# Fitting a nanobody to a SnoaL-like domain

The chemical problem at this site is to cover exposed aromatic and aliphatic side chains while accommodating the charged groups around them. The target is a SnoaL-like domain-containing protein from Actinomycetes, and the binder is a nanobody. Every structure and binding outcome described here comes from computation, not experiment.

Target sequence: MTIQEARRRLEQYFAEHPPALSGQLYIGSEWWEDADDYLPYWGAREYIVDGRLEFNRMDNLAIFIDKRTGEVRREYFTPNFDKIAGMTRVDAPDA

Starting nanobody: QVQLQESGGGLVQAGGSLRLSCTYSGQVTSSTNFGWFRQAPGKERETVATILDGGTNLQYADAVKGRFTISRDNAKDTVYLEMNSLKPEDTAVYYCASIRKVGRFLGVANWGQGTQVTVSS

Folding the sequences together gives this model.
Amino acid sequence: MTIQEARRRLEQYFAEHPPALSGQLYIGSEWWEDADDYLPYWGAREYIVDGRLEFNRMDNLAIFIDKRTGEVRREYFTPNFDKIAGMTRVDAPDA
Amino acid sequence: QVQLQESGGGLVQAGGSLRLSCTYSGQVTSSTNFGWFRQAPGKERETVATILDGGTNLQYADAVKGRFTISRDNAKDTVYLEMNSLKPEDTAVYYCASIRKVGRFLGVANWGQGTQVTVSS
Repeated sequence: MTIQEARRRLEQYFAEHPPALSGQLYIGSEWWEDADDYLPYWGAREYIVDGRLEFNRMDNLAIFIDKRTGEVRREYFTPNFDKIAGMTRVDAPDA
Repeated sequence: QVQLQESGGGLVQAGGSLRLSCTYSGQVTSSTNFGWFRQAPGKERETVATILDGGTNLQYADAVKGRFTISRDNAKDTVYLEMNSLKPEDTAVYYCASIRKVGRFLGVANWGQGTQVTVSS
């Protein structure tokens, strides 16, 4: 699936499964990927855009989107730290 | 694993000062990241201050800028939160935590037990 299809899938996922946030949901334009998955950068707009630290919860789960199936998976950051460290930046602009 | 123990909480009058300490042990290096978080009754836990990148990157919540200072003393295995000009709105349980960082992603790896700070009006 394309990065734009993955972005639409994530938007639908959050509409159906609202995340725990201290602010307004924002899906960034800088994502990460490896051979299998996309990793969105998302959180409160007040943190991601405006830099307000109190809006960065640091307890949200990582969200992976399978490139082949489009499956959305929620996983803890810590067990996936090495996977994430090996990922490559990719642009995911809002269409 | 990182073990964390907070101390220094208590009751203080508005306008007063308090210093929280967080003594750490375990798998810690000079580049380990730490933060202070707080949770007031009926509110979500929020990030107060972080000390990242070996102590070279300090960030604060807007509500505490100019009043709170995070610092680290590697010789004492301790992270501090110096709190000045305290307000009743600062009343919360304060947690120390170790933080993992990969690029832009930050996440708490280990939590302390928390220490109560109560600011009377």

Numbering runs sequentially along each chain and follows no antibody scheme. Initially, the binder's CDR3 loop lies against the target's Trp32, Tyr41, Met58, Phe77 and Phe81, while its framework forms salt bridges with the target's Arg52 and Arg57. Each step mutates the binder and is compared with the parent sequence, the best design up to that point.

## Ala109 to Thr

Changing Ala109 to Thr in CDR3 ranks worse than the parent sequence. Both side chains only graze the target's Thr78, so the added hydroxyl and branch find no evident partner. The contacts do not explain the decline.

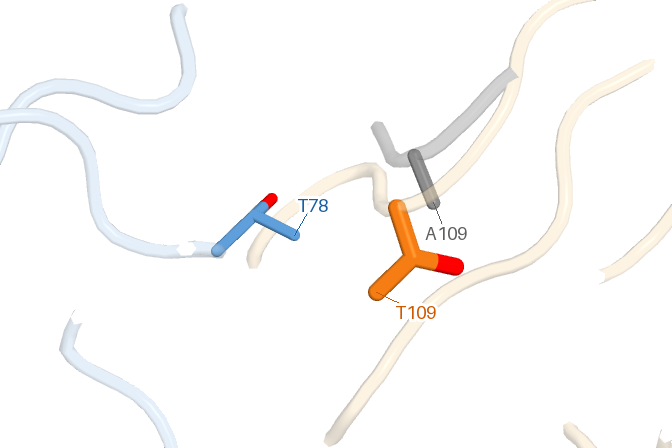
Ala109 to Thr beside the target's Thr78, with the old side chain gray, the new one orange and target residues blue. The close-ups each come from a single predicted structure, whose polar contacts are dashed; the text counts only contacts that most of the models share.

## Arg104 to Met and Phe105 to Met

Replacing CDR3 residues Arg104 and Phe105 with Met leaves predicted affinity about the same. Position 104 gives up its salt bridge to the target's Glu30 and its contact with Trp32, retaining Tyr41. Met105 keeps the target's Trp32, Leu39 and Tyr41 but loses Phe77. Neither the charge nor the ring appears indispensable, though the parent sequence is retained.

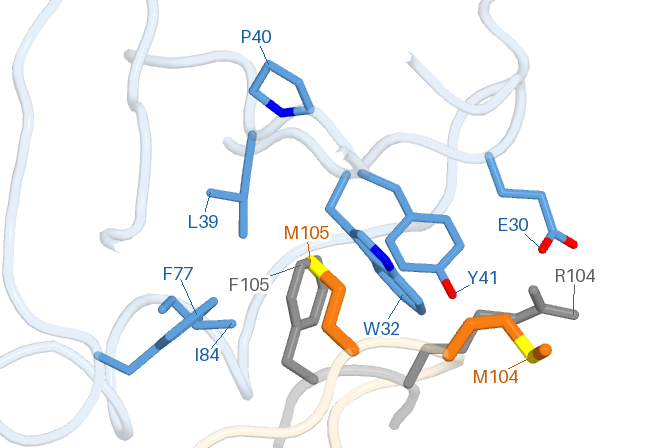
Arg104 to Met and Phe105 to Met near the target's Glu30, Trp32, Leu39, Tyr41 and Phe77.

## Gln59 to Leu and Ala109 to Tyr

Gln59 to Leu in CDR2, together with Ala109 to Tyr, is predicted to destabilize the complex. Position 59 remains at the fringe of the target's Leu53, while Tyr109 now rests against the target's Thr78 and Phe81. The extra contact does not yield a better design, and neither mutation can be singled out.

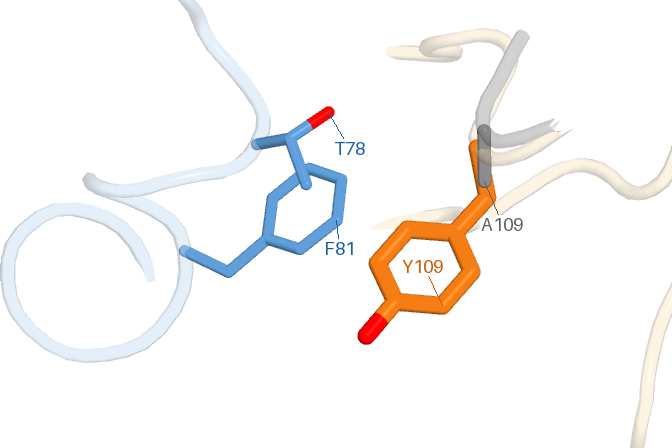
Ala109 to Tyr with the target's Thr78 and Phe81.

## Thr50 to Gln and Val102 to Asn

With Thr50 to Gln in CDR2 and Val102 to Asn in CDR3, predicted binding is weaker. Position 50 still meets the target's Leu53. Asn102 trades valine's packing against the target's Phe81, Ile84 and Ala85 for a hydrogen bond to the Ile84 backbone, plausibly a poor exchange on a nonpolar surface. The binder's Ile99 and Leu106 also leave the target's Met58, which its Trp111 now touches.

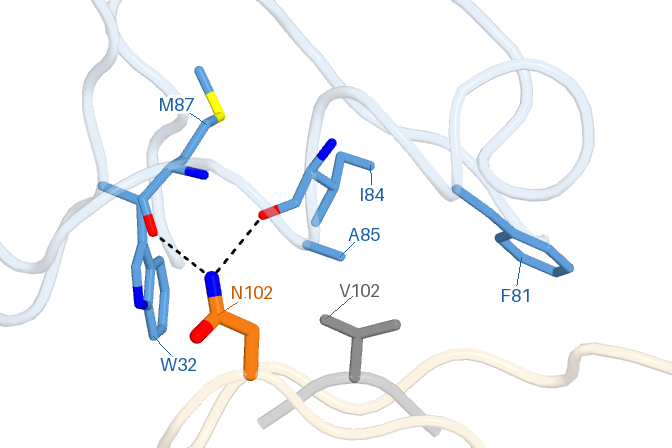
Val102 to Asn near the target's Phe81, Ile84 and Ala85.

## Thr50 to His and Phe105 to Tyr

The combination of Thr50 to His and Phe105 to Tyr scores level with the parent sequence and is not adopted. His50 stays on the target's Leu53, and Tyr105 preserves phenylalanine's packing while adding a hydrogen bond to the target's Leu61 backbone. Losses may offset this gain: the binder's Arg104 loses its salt bridge, and its Ile99 and Leu106 lose the target's Met58.

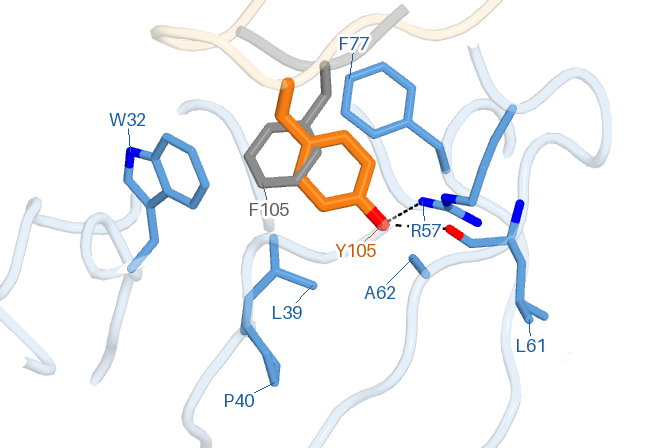
Phe105 to Tyr among the target's Trp32, Leu39, Leu61 and Phe77.

## Lys101 to Arg

Predicted affinity decreases when Lys101 in CDR3 becomes Arg. The positive charge is conserved and both residues merely brush the target's Phe81, so the contacts offer no explanation.

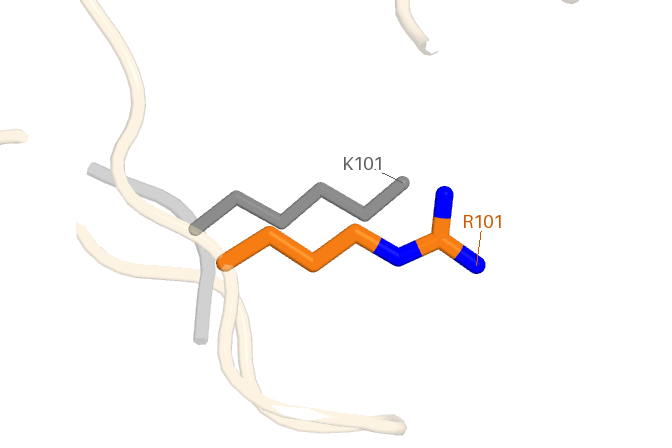
Lys101 to Arg, with no target residue close enough to be drawn.

## Lys101 to Leu

Lys101 to Leu scores below the parent sequence. Leucine makes no stable contact with the target. Since arginine also does worse, lost charge cannot account for both results, and the preference for lysine remains unexplained.

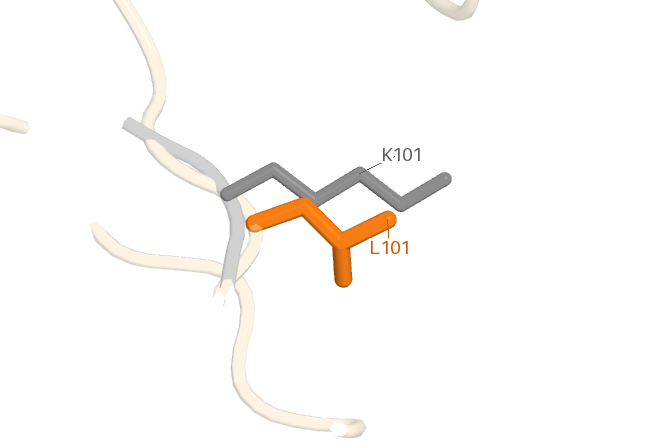
Lys101 to Leu, with no target residue near enough to appear.

## Phe105 to Gly and Val108 to Leu

Mutating Phe105 to Gly and Val108 to Leu in CDR3 ranks far worse. The complex cannot be modelled reliably, so its contacts are unknown. Glycine removes the ring that sat among the target's Trp32, Leu39, Tyr41 and Phe77 and may loosen the loop. That is a plausible cause, but position 108, whose backbone bonded to the target's Met58, changes too.

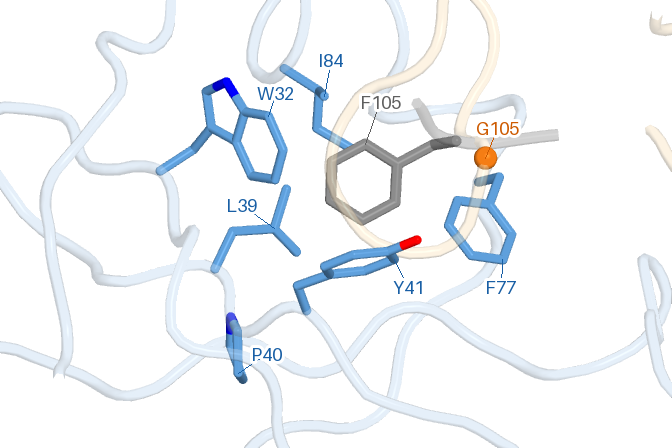
Phe105 to Gly with the target's Trp32, Leu39, Tyr41 and Phe77.

## Val102 to Ile and Phe105 to Met

Val102 to Ile with Phe105 to Met is predicted to stabilize the complex, and this design becomes the parent sequence. Ile102 keeps the target's Ile84 and Ala85 and exchanges Phe81 for Phe77. Met105 preserves all of phenylalanine's packing partners, and the binder's Ala109 now meets the target's Phe81. A flexible thioether beside a larger aliphatic group may fit this aromatic surface better, although this step cannot apportion the gain.

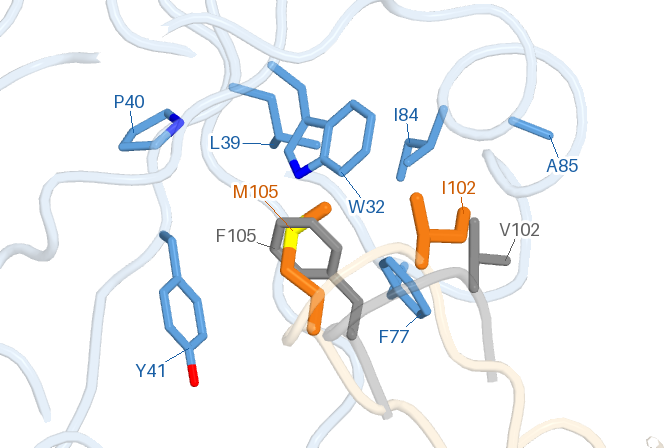
Val102 to Ile and Phe105 to Met against the target's Trp32, Leu39, Tyr41, Phe77 and Ile84.

## Met105 to Tyr and Ala109 to Thr

Predicted binding is much weaker after Met105 to Tyr and Ala109 to Thr. Tyr105 loses the target's Leu39, Thr109 stays on the target's Phe81, and the binder's Thr47 loses its hydrogen bond to the target's Asn56 backbone. Thr109 was unfavorable alone and Tyr105 appeared in a neutral pair, but both results came from an earlier parent sequence, so responsibility is uncertain.

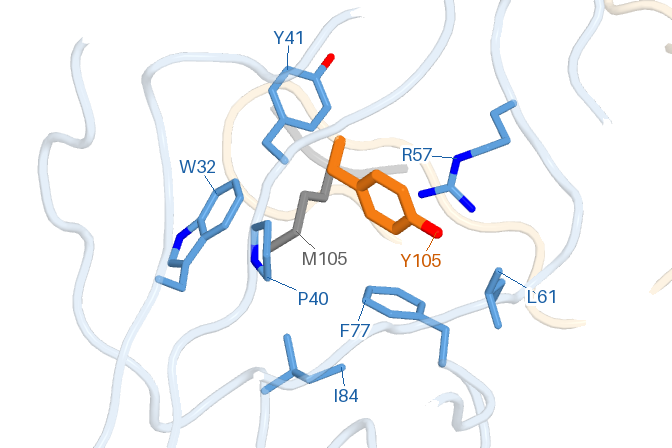
Met105 to Tyr near the target's Trp32, Tyr41 and Phe77.

## Val108 to Ile

Val108 to Ile makes little difference to predicted affinity, and valine stays. Both residues lie against the target's Met58 and hydrogen bond through their backbone to its Thr78. The extra carbon apparently has little to add.

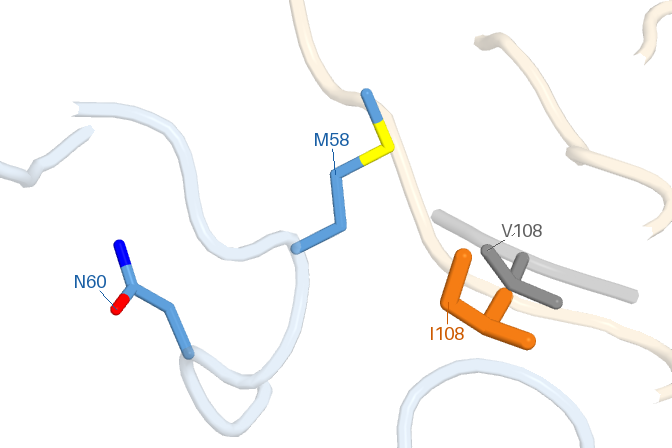
Val108 to Ile beside the target's Met58 and Asn60.

## Ile102 to Val and Gly107 to Val

Returning Ile102 to Val while mutating Gly107 to Val in CDR3 scores above the parent sequence, and both are carried forward. Val107 settles against the target's Phe77, which glycine scarcely reached. Val102 retains the target's Ile84 and gains Trp32 but loses Phe77 and Ala85. The binder's Met105 also leaves the target's Leu39. Filling the space at 107 with a nonpolar group may outweigh these losses.

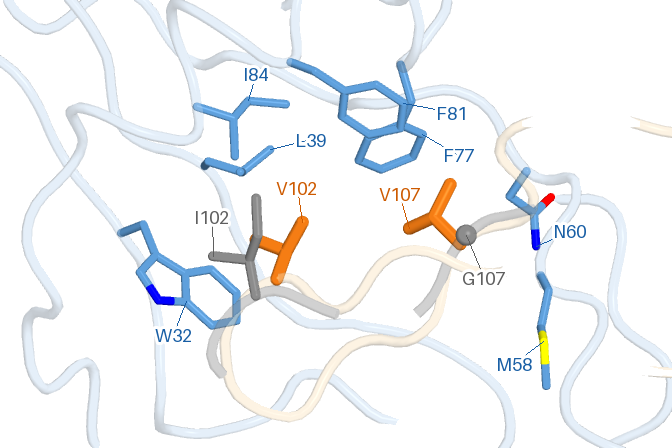
Ile102 to Val and Gly107 to Val near the target's Trp32, Met58, Phe77 and Ile84.

## Leu106 to Tyr

Leu106 to Tyr in CDR3 ranks worse. The ring still contacts the target's Met58, but neighboring contacts shift: the binder's Val102 and Val107 gain the target's Phe81, while its Met105 loses the target's Trp32. The bulkier residue may disturb how the loop sits.

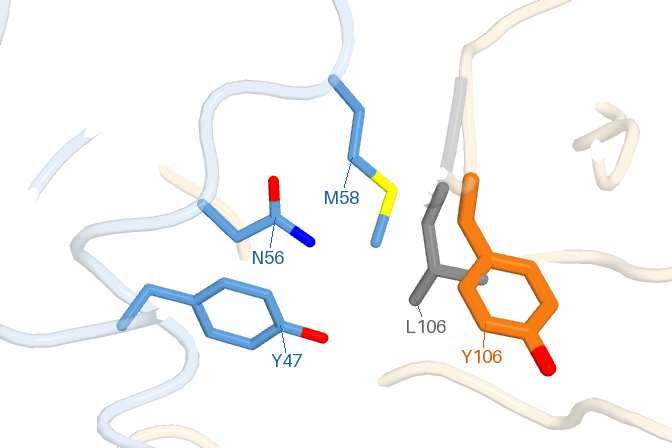
Leu106 to Tyr with the target's Tyr47, Asn56 and Met58.

## Gln59 to Leu and Arg100 to Ile

Predicted affinity falls with Gln59 to Leu and, in CDR3, Arg100 to Ile. Leu59 draws away from the target's Leu53, while Ile100 keeps arginine's contact with the target's Phe81. The binder's Met105 loses the target's Trp32, and its Ala109 loses Phe81. Added hydrophobicity thus comes with less packing, though either mutation could be responsible.

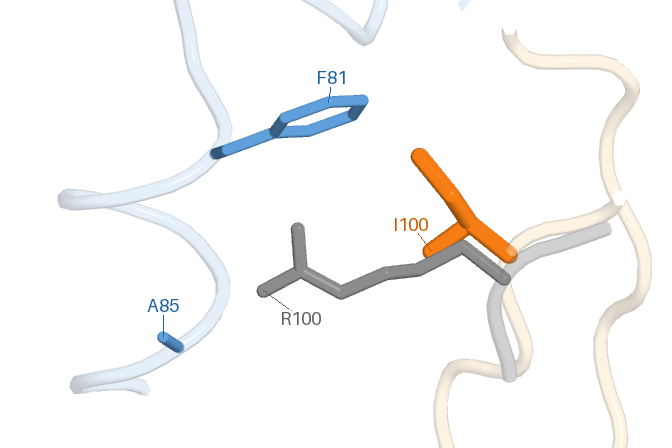
Arg100 to Ile near the target's Phe81 and Ala85.

## Val102 to Ile

With Val102 to Ile alone, predicted binding is stronger, giving a new parent sequence. Isoleucine keeps the target's Trp32 and Ile84 and also reaches Phe77, probably through its extra carbon. This design differs from the earlier Ile102 and Met105 parent sequence only by Val107, so that mutation can now be credited with a gain as well.

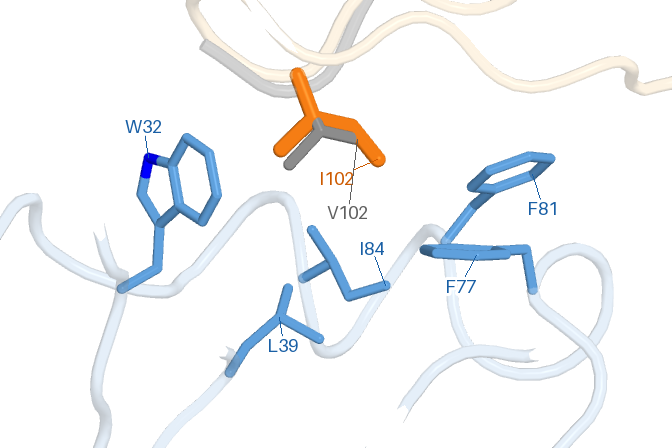
Val102 to Ile among the target's Trp32, Phe77 and Ile84.

## Leu106 to Ile

Leu106 to Ile is predicted to destabilize the complex severely. The side chain moves from the target's Met58 to its Asn56. The binder's Ile99 also loses Met58, and two framework links disappear: the salt bridge from Glu44 to the target's Arg57 and the hydrogen bond from Thr47 to the target's Asn56. Because the residues are isomers, shape is the likely cause, with branching nearer the backbone fitting poorly.

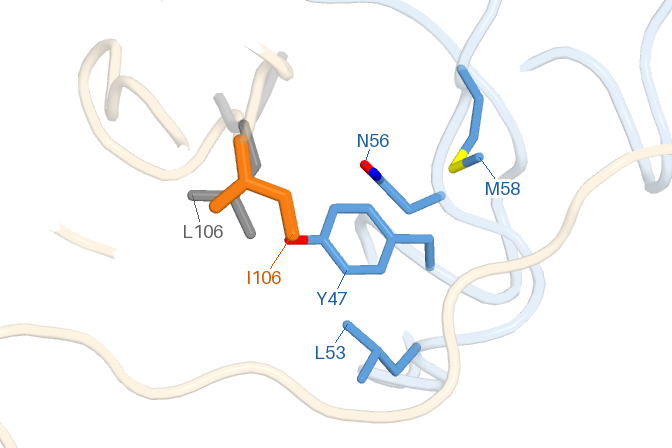
Leu106 to Ile beside the target's Asn56 and Met58.

## Gln59 to Trp and Leu106 to Thr

Gln59 to Trp with Leu106 to Thr scores far below the parent sequence. Trp59 gains packing against the target's Leu53, while the binder's Thr47 and Thr50 lose theirs. Thr106 leaves the target's Met58 and hydrogen bonds to Asn56, whose backbone loses its bond to the binder's Thr47. Threonine branches as isoleucine does, suggesting a similar misfit, but tryptophan may contribute.

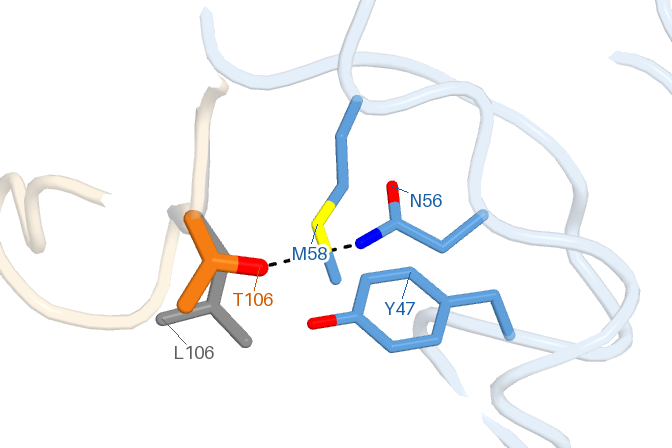
Leu106 to Thr near the target's Asn56 and Met58.

## Ile99 to Val and Val108 to Leu

The CDR3 pair Ile99 to Val and Val108 to Leu ranks worse. Both positions stay on the target's Met58, and Leu108 keeps the backbone hydrogen bond there while reaching its Asp59. The binder's Arg104 loses contact with the target's Glu30. These modest shifts do not clearly explain the result.

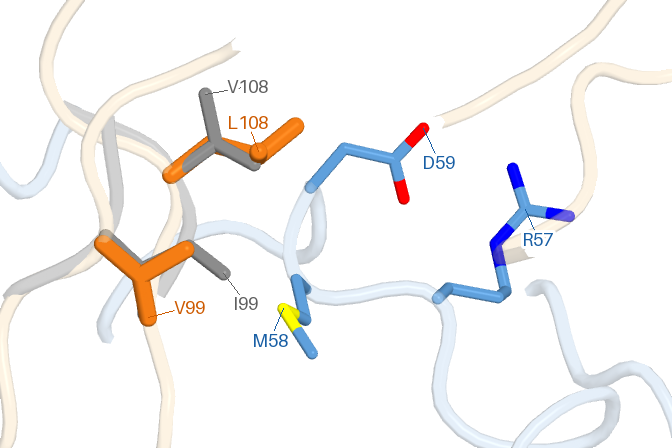
Ile99 to Val and Val108 to Leu with the target's Arg57, Met58 and Asp59.

## Gln59 to Lys

Gln59 to Lys leaves predicted binding essentially unchanged and is not kept. Glutamine skims the target's Tyr47 and Leu53, and lysine only Leu53, with no salt bridge for its new charge.

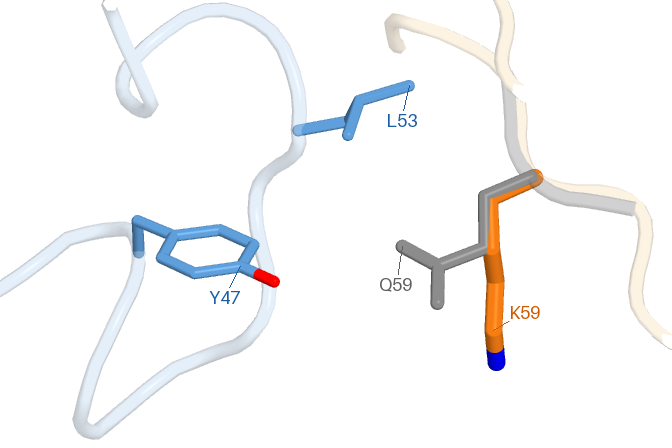
Gln59 to Lys near the target's Tyr47 and Leu53.

## The resulting design

The best design carries Val102 to Ile, Phe105 to Met and Gly107 to Val. It ranks far better than the starting nanobody, and its interface is predicted with confidence.

Final nanobody: QVQLQESGGGLVQAGGSLRLSCTYSGQVTSSTNFGWFRQAPGKERETVATILDGGTNLQYADAVKGRFTISRDNAKDTVYLEMNSLKPEDTAVYYCASIRKIGRMLVVANWGQGTQVTVSS

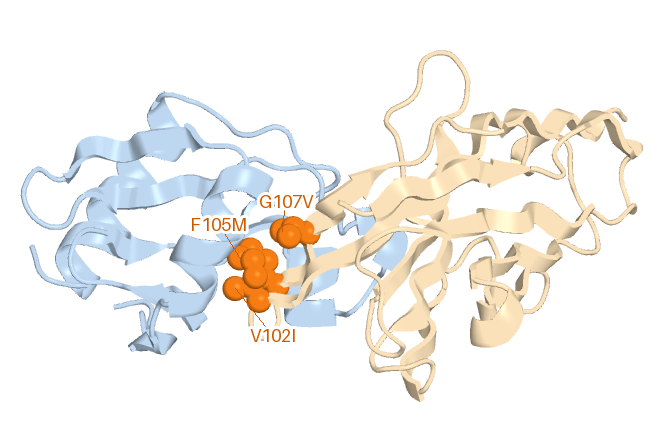
The final complex, with the target pale blue, the binder pale orange and the side chains that differ from the start as orange spheres.

## What the target asks of a binder

The predictions favor closely fitted nonpolar CDR3 side chains on two patches. On the aromatic patch, the binder's Ile102 spans the target's Trp32, Phe77 and Ile84, its Val107 covers Phe77, and its Met105 meets Trp32, Tyr41 and Phe77. Position 105 appears to need a substantial side chain, though not necessarily a ring.

Around the target's Met58, the predictions favor the binder's Ile99, either Val or Ile at 108, and especially Leu106, for which every replacement tried does worse. The final model also retains framework salt bridges from the binder's Glu44, Arg45 and Asp62 to the target's Arg57, Asp59 and Arg52, respectively, although these positions were never varied.

The predictions argue against Ile or Tyr at binder position 106 and against replacing Lys101 or enlarging Ala109. With less certainty, because they occur only in pairs, they disfavor Asn102, Gly105, Thr106 and Leu108. A new hydrogen bond or a larger side chain is not sufficient in these models: the favored mutations refine hydrophobic fit while preserving the contacts around the target's Met58.